The target is a 4Fe-4S binding protein from Bacillota.

Target sequence: MRMDIDMLRCTGCKLCQVVCSVANFEENNPKKAGIRIVSKLFTEARYEVVVCDQCGECIDACPFDAIRLDSGVVTIDPELCTNCGVCVDACPNGALFTHPDVDHPIKCILCGECEKLCPRGILGILAASDEGEVAD

Starting minibinder sequence: NKVKKKLVKEFKKLLEKFKKLVKKKGDKKMLDLIEFLIENGGDGFDPEEIAEMFAAIIEIIEDLK

Predicted structure:
């Protein structure tokens, strides 16, 4: 599963970051969100949406075996994680984030709260079984 | 911090305007988030981030009119 994104329509409002941090940390702190809106000067889109695509590269990179694929979602176990940062460096999308108050990297877990909220409707969860196959 | 405090105050005024438009649209989830953001302010945002959100919310408001 992964988040599908229409970047051309993004306004940069960052409400997705707010709802992500509220839903997952009960805190209005966009720096604890698993999705980030990055300004893209000199491009038609103006903004890039950085979010984990659940590729699993971090699983093999983790020297403490703290990262597992669980029902299509790549999950970090905070009990095993040492916050060493190897997975952050290994992520091909740059979609693992750190915060000084959180003892493990933060990434999208496909909770869908941002998809429901986006005022422009640019976010959608795409199931892996639907990729490259006949759509309904 | 004085600049951030003033910016947060103006941002809350904009959020009140946005809240009224969202209430007309009946988007309960967005309304709850806006109310939470008004109540909690911009405590987790840097001043530059607040300014970016301000500009983006103005665009969204204009689109909703």
């Amino acid at each position: 599963m992964r988040m599908d994104i229409d970047m051309l329509r993004c306004t940069g409002c960052k409400l997705c970051q707010v709802v992500c941090s509220v839903a997952n940390f009960e805190e209005n702190n966009p720096k604890k969100a698993g999705i980030r809106i990055v300004s893209k000067l000199f491009t038609e889109a103006r903004y890039e949406v950085v979010v984990c695509d659940q590729c699993g590269e971090c699983i093999d990179a983790c020297p403490f075996d703290a990262i597992r694929l669980d029902s299509g979602v790549v999950t970090i176990d905070p009990e095993l994680c040492t916050n060493c940062g190897v997975c952050v460096d290994a992520c091909p999308n740059g979609a693992l984030f750190t915060h000084p108050d959180v003892d493990h990297p933060i990434k999208c877990i496909l909770c869908g709260e941002c998809e429901k909220l986006c005022p422009r409707g640019i976010l959608g969860i795409l199931a892996a079984s639907d990729e490259g196959e006949v759509a309904d | 911090n004085k600049v951030k405090k003033k910016l947060v105050k103006e941002f809350k005024k904009l959020l009140e305007k946005f809240k009224k438009l969202v209430k007309k649209k009946g988007d309960k989830k967005m309304l709850d988030l806006i109310e939470f953001l008004i109540e909690n302010g911009g405590d987790g945002f840097d001043p530059e981030e607040i300014a970016e959100m301000f500009a983006a919310i103005i665009e969204i408001i204009e689109d909703l009119k």

Every structure and binding outcome described here comes from computation, not experiment.

## Variant 1: M30Y

What happens when binder Met30, in helix 2, becomes tyrosine?

Prediction: M30Y is expected to reduce affinity, so the starting design remains the reference. Met30 nestles against target Leu15, Leu117 and Pro119, whereas the variant cannot be placed reliably. A rigid ring may fit this hydrophobic patch poorly.

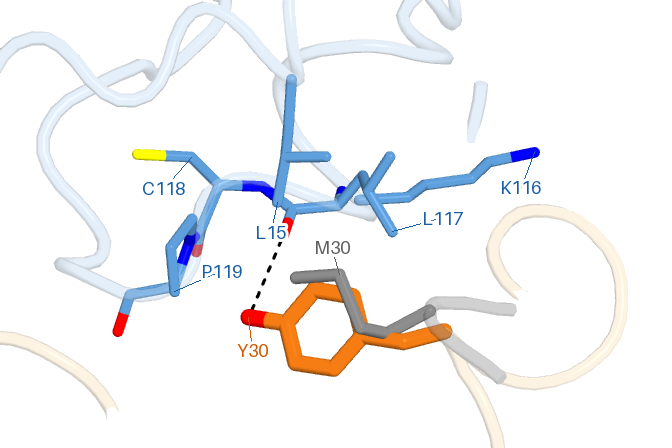
M30Y, with the old side chain gray, the new one orange, and target residues, including Leu15, Leu117 and Pro119, blue. These views use one predicted model apiece and draw its polar contacts as dashes; the text goes by what most predictions agree on, which may be fewer bonds.

## Variant 2: F45E/E52D

How does the binder fare with glutamate at loop position 45 and aspartate at 52 in helix 3?

Prediction: The pair is expected to reduce affinity. Phe45 originally contacts target Val18 and Pro30, and Glu52 forms a salt bridge with target Lys14. No dependable complex emerges; either charging a nonpolar contact or shortening the acid could be responsible.

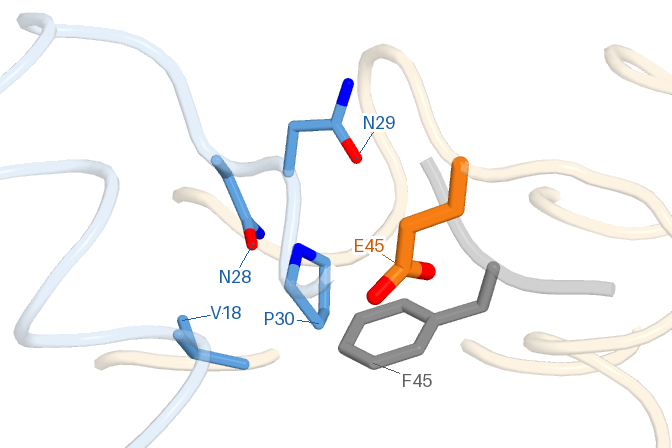
F45E beside target Val18, Asn28 and Pro30.

## Variant 3: F45L

What if binder Phe45 alone changes, to leucine?

Prediction: Reduced affinity is expected, and the binding geometry is uncertain. Leucine is still hydrophobic, so the surface at target Val18 and Pro30 may prefer a broad aromatic ring.

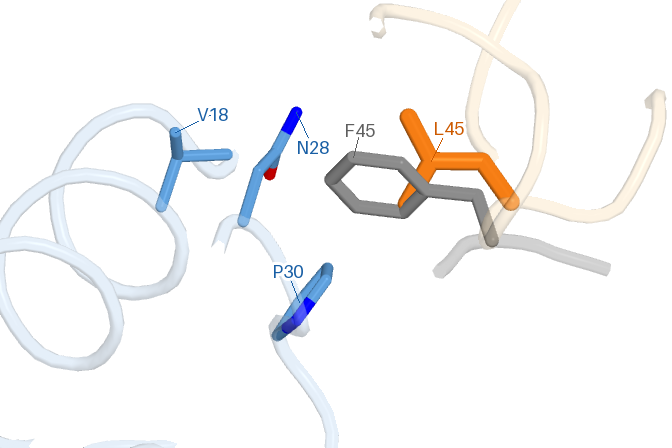
F45L with target Val18, Asn28 and Pro30.

## Variant 4: D46N/E52M

What follows from neutralizing the binder's loop Asp46 and helix 3 Glu52?

Prediction: These mutations are expected to reduce affinity. The original acids pair with target Lys31 and Lys14, respectively. Losing either salt bridge could matter, but the variant gives no trustworthy arrangement to inspect.

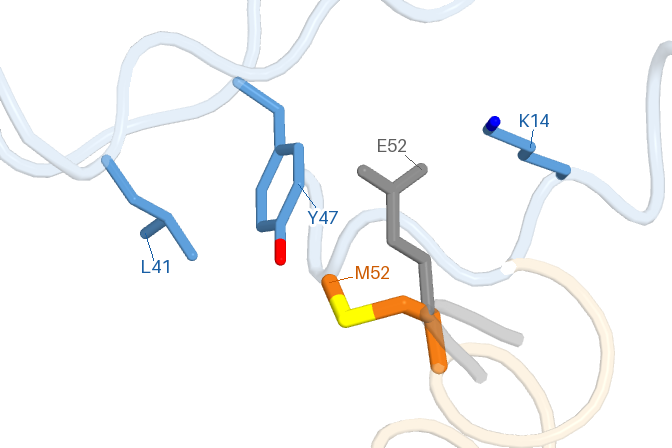
E52M near target Lys14, Leu41 and Tyr47.

## Variant 5: L33D

How does aspartate compare with binder Leu33 in helix 2?

Prediction: L33D is expected to reduce affinity. Leu33 lies among target Leu15, Val18, Val19 and Leu117. The variant's placement is unresolved, but burying a charge there would probably be costly.

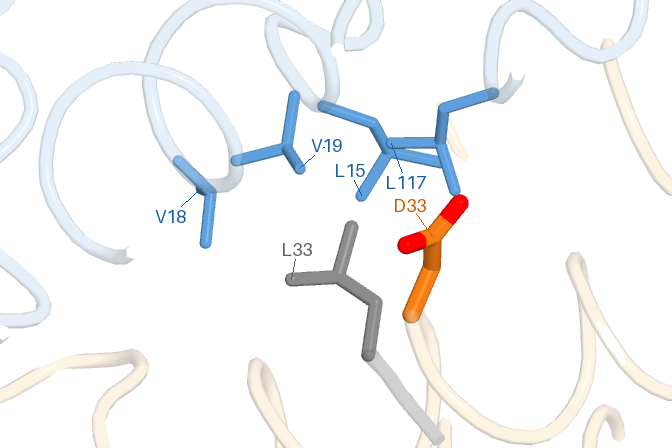
L33D overlaid on the reference pose, with target Leu15, Val18, Val19 and Leu117.

## Variant 6: F18L

What does leucine do in place of binder Phe18 in helix 1?

Prediction: It is expected to reduce affinity, and no convincing complex appears. Phe18 only grazes target Leu15, so direct contacts do not explain the result. The ring may support the binder's own fold.

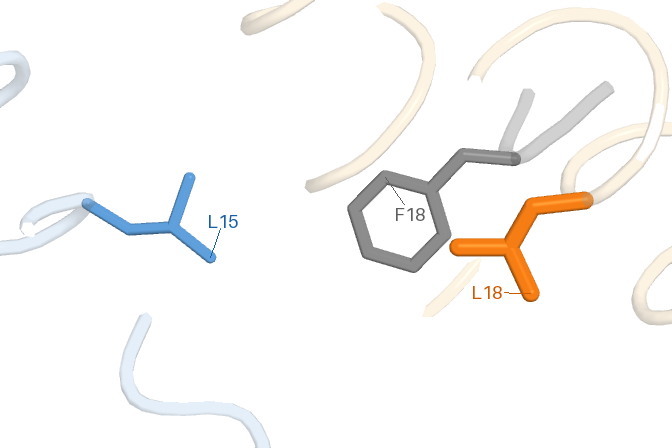
F18L beside target Leu15.

## Variant 7: A56G

What if binder Ala56, in helix 3, loses its methyl group?

Prediction: A56G is expected to enhance affinity and becomes the reference. Alanine rests against target Thr11, Gly12 and Cys13; glycine instead makes a backbone hydrogen bond to Thr11. Binder Glu52 gains packing with target Lys14 and a hydrogen bond to Ser39, while binder Glu59 reaches target Thr11. The helix may now sit closer.

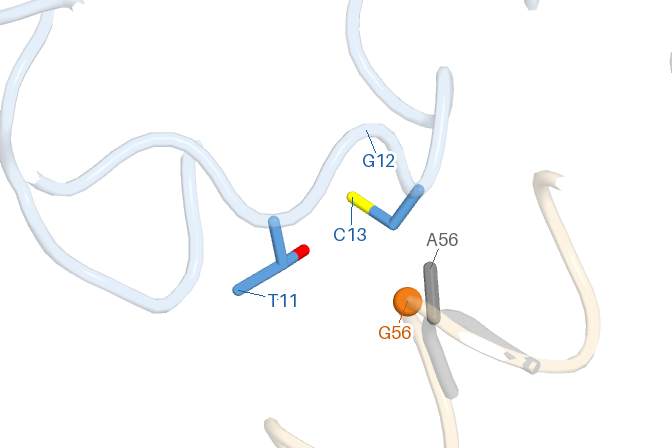
A56G facing target Thr11, Gly12 and Cys13.

## Variant 8: L37M

How does methionine fare at binder Leu37 in helix 2?

Prediction: Enhanced affinity is expected, and L37M is kept. Leucine touches target Val18, while methionine also reaches Leu15 and Asn28, with a backbone hydrogen bond to the latter. Its longer, flexible chain may fill this space better. Binder Ile60 also trades target Cys13 for Thr11 and Arg120.

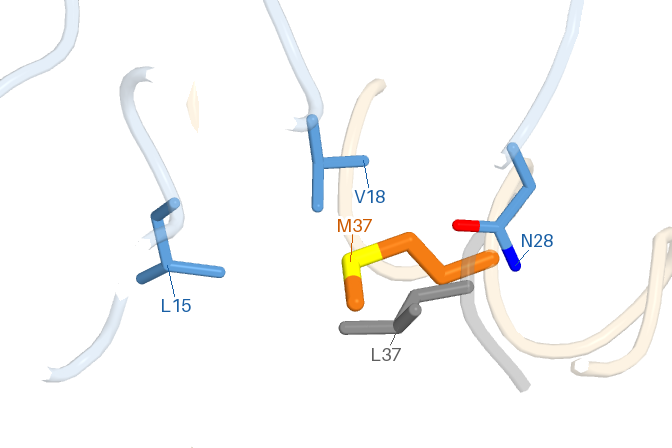
L37M among target Leu15, Val18 and Asn28.

## Variant 9: I60S/D63W

What happens with serine at 60 and tryptophan at 63 in the binder's helix 3?

Prediction: Together they are expected to reduce affinity, leaving the reference unchanged. Ile60 contacts target Thr11, Pro119 and Arg120; serine keeps Pro119 and hydrogen-bonds to Thr11. Tryptophan lies against target Pro119 and Arg120 but forfeits the salt bridge to Arg120. Binder Lys29 also loses its bridge to target Glu113. The new contacts apparently cannot compensate.

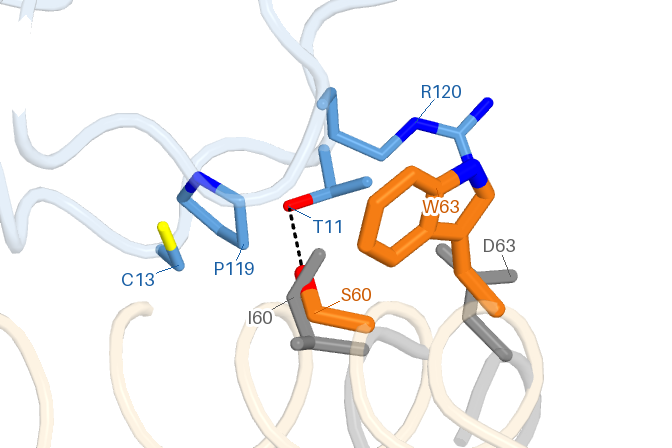
I60S/D63W with target Thr11, Pro119 and Arg120.

## Variant 10: M53N

What is the effect of asparagine at binder Met53 in helix 3?

Prediction: M53N is expected to reduce affinity sharply. Packing against target Cys13 and Lys14 gives way to a hydrogen bond with the Cys13 backbone, and contacts elsewhere with target Asn28, Ser39 and Arg46 disappear. Methionine's nonpolar bulk probably helps seat the helix.

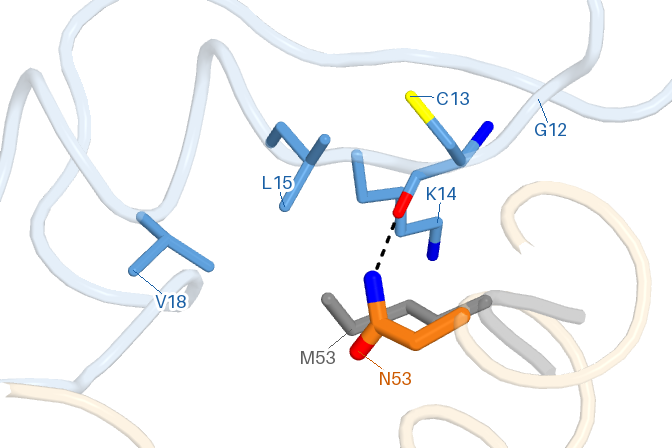
M53N near target Cys13 and Lys14.

## Variant 11: K29M/E49D

What if binder Lys29 in helix 2 becomes methionine and Glu49 in helix 3 becomes aspartate?

Prediction: The pair is expected to enhance affinity and is carried forward. Lys29 bridges to target Glu113 and touches Lys116; methionine packs against both and adds Leu117. Asp49 keeps glutamate's salt bridge to target Lys31 and adds one to Lys14. Either the extra packing or the extra charge pairing could account for the gain.

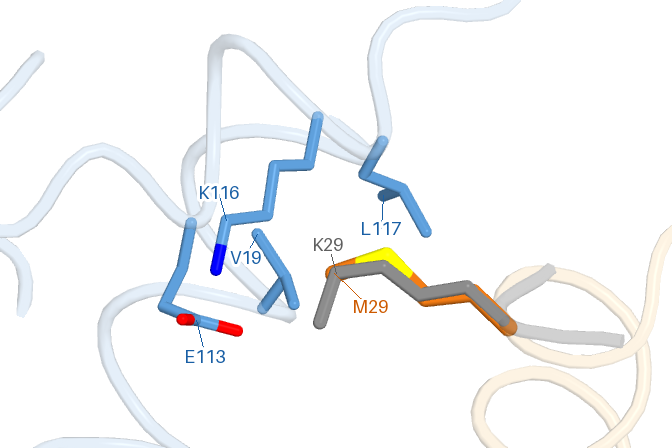
K29M beside target Glu113, Lys116 and Leu117.

## Variant 12: G42H/F45Y

How does the binder's loop respond to histidine at 42 and tyrosine at 45?

Prediction: Affinity is expected to be enhanced, making this the reference. Gly42 only brushes target Asn28, whereas histidine hydrogen-bonds to it. Tyrosine retains phenylalanine's packing against target Asn28 and Pro30 and also bonds to Asn28. These additions may outweigh losses such as binder Asn40's backbone bond to that residue, though neither mutation can be credited alone.

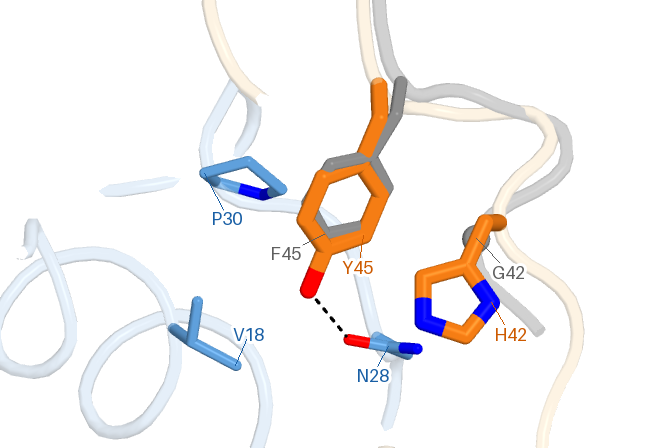
G42H/F45Y with target Val18, Asn28 and Pro30.

## Variant 13: D27R

What does reversing the charge of binder loop residue Asp27 do?

Prediction: D27R is expected to reduce affinity greatly. Asp27 has no persistent target contact and the variant cannot be positioned reliably, so contacts offer no explanation. Altered loop structure or overall charge might contribute.

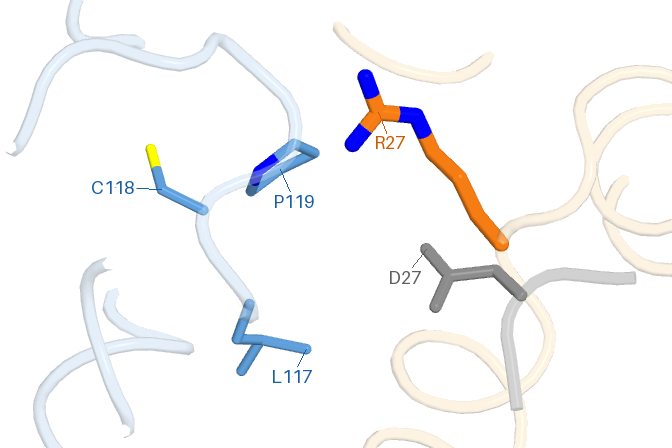
D27R with target Leu117, Cys118 and Pro119.

## Variant 14: F36Y

What if binder Phe36, in helix 2, gains a hydroxyl?

Prediction: Affinity is expected to stay about the same, and the reference stands. Both rings contact target Val22 and Asn28, but tyrosine exchanges Glu27 packing for a hydrogen bond to the Glu26 backbone. Binder Met37's packing and His42's bond with target Asn28 are lost, perhaps cancelling any gain.

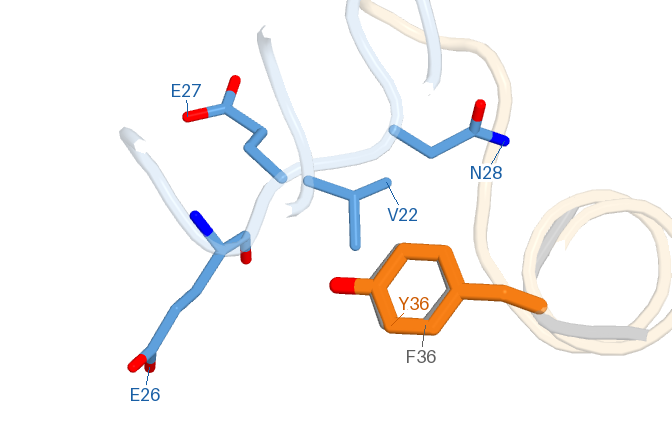
F36Y beside target Val22, Glu26, Glu27 and Asn28.

## Variant 15: L33M

How does methionine compare with binder Leu33 in helix 2?

Prediction: The swap is expected to reduce affinity. Methionine keeps target Val18, Val19 and Leu117 but trades Leu15 for Val22, while binder Met37 and His42 lose contacts with target Asn28. Alongside L33D, this suggests that leucine's shape matters as well as its hydrophobicity.

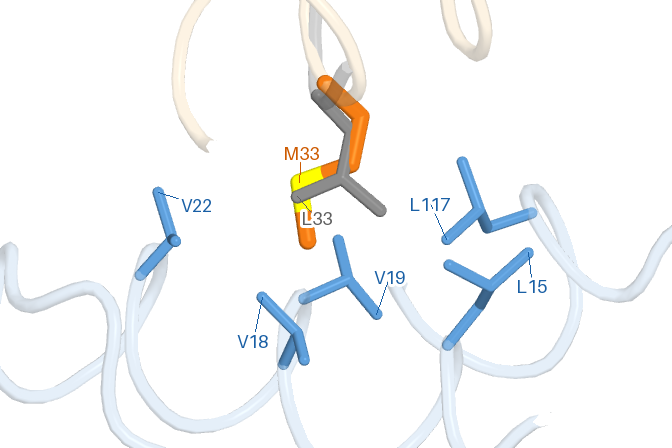
L33M among target Leu15, Val18, Val19, Val22 and Leu117.

## Variant 16: G41D

What happens when binder loop residue Gly41 becomes aspartate?

Prediction: Little change in affinity is expected, so glycine stays. Both residues make a backbone hydrogen bond to target Asn28, which may explain the tolerance, although binder Met37 loses its packing there.

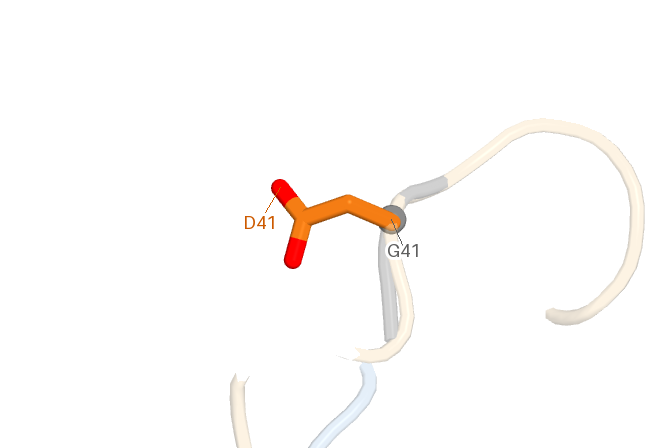
G41D, with no target residue near enough to be drawn.

## What the target wants

The best design carries K29M/L37M/G42H/F45Y/E49D/A56G. Its interface is modelled with confidence, and together these mutations are expected to enhance affinity greatly over the start.

Final sequence: NKVKKKLVKEFKKLLEKFKKLVKKKGDKMMLDLIEFMIENGHDGYDPEDIAEMFAGIIEIIEDLK

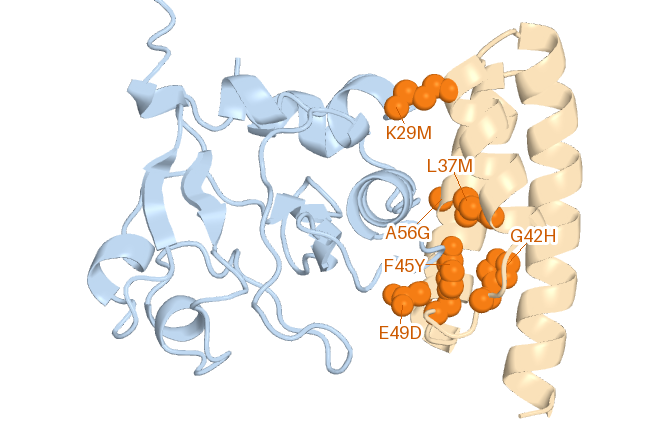
The final complex, with the target pale blue, the binder pale orange and side chains that differ from the start as orange spheres.

The predictions favor a hydrophobic helix 2, with binder Met29, Met30, Leu33 and Met37 covering the patch around target Leu15, Val18 and Leu117. Around target Asn28, they favor aromatic rings at binder positions 36 and 45 and hydrogen bonds from the loop, where His42 and Tyr45 are supported only as a pair.

In helix 3, the preferred pattern is nonpolar Met53 and Ile60, with tiny Gly56 against target Thr11. Binder acids at 46, 49, 52, 59 and 63 complement target Lys14, Lys31, Arg46 and Arg120.

The predictions argue against small polar or charged residues at the hydrophobic contacts, and against tyrosine at binder position 30, methionine at 33 or leucine at 45. They also favor keeping binder Phe18 and Asp27, even though these make little direct contact with the target.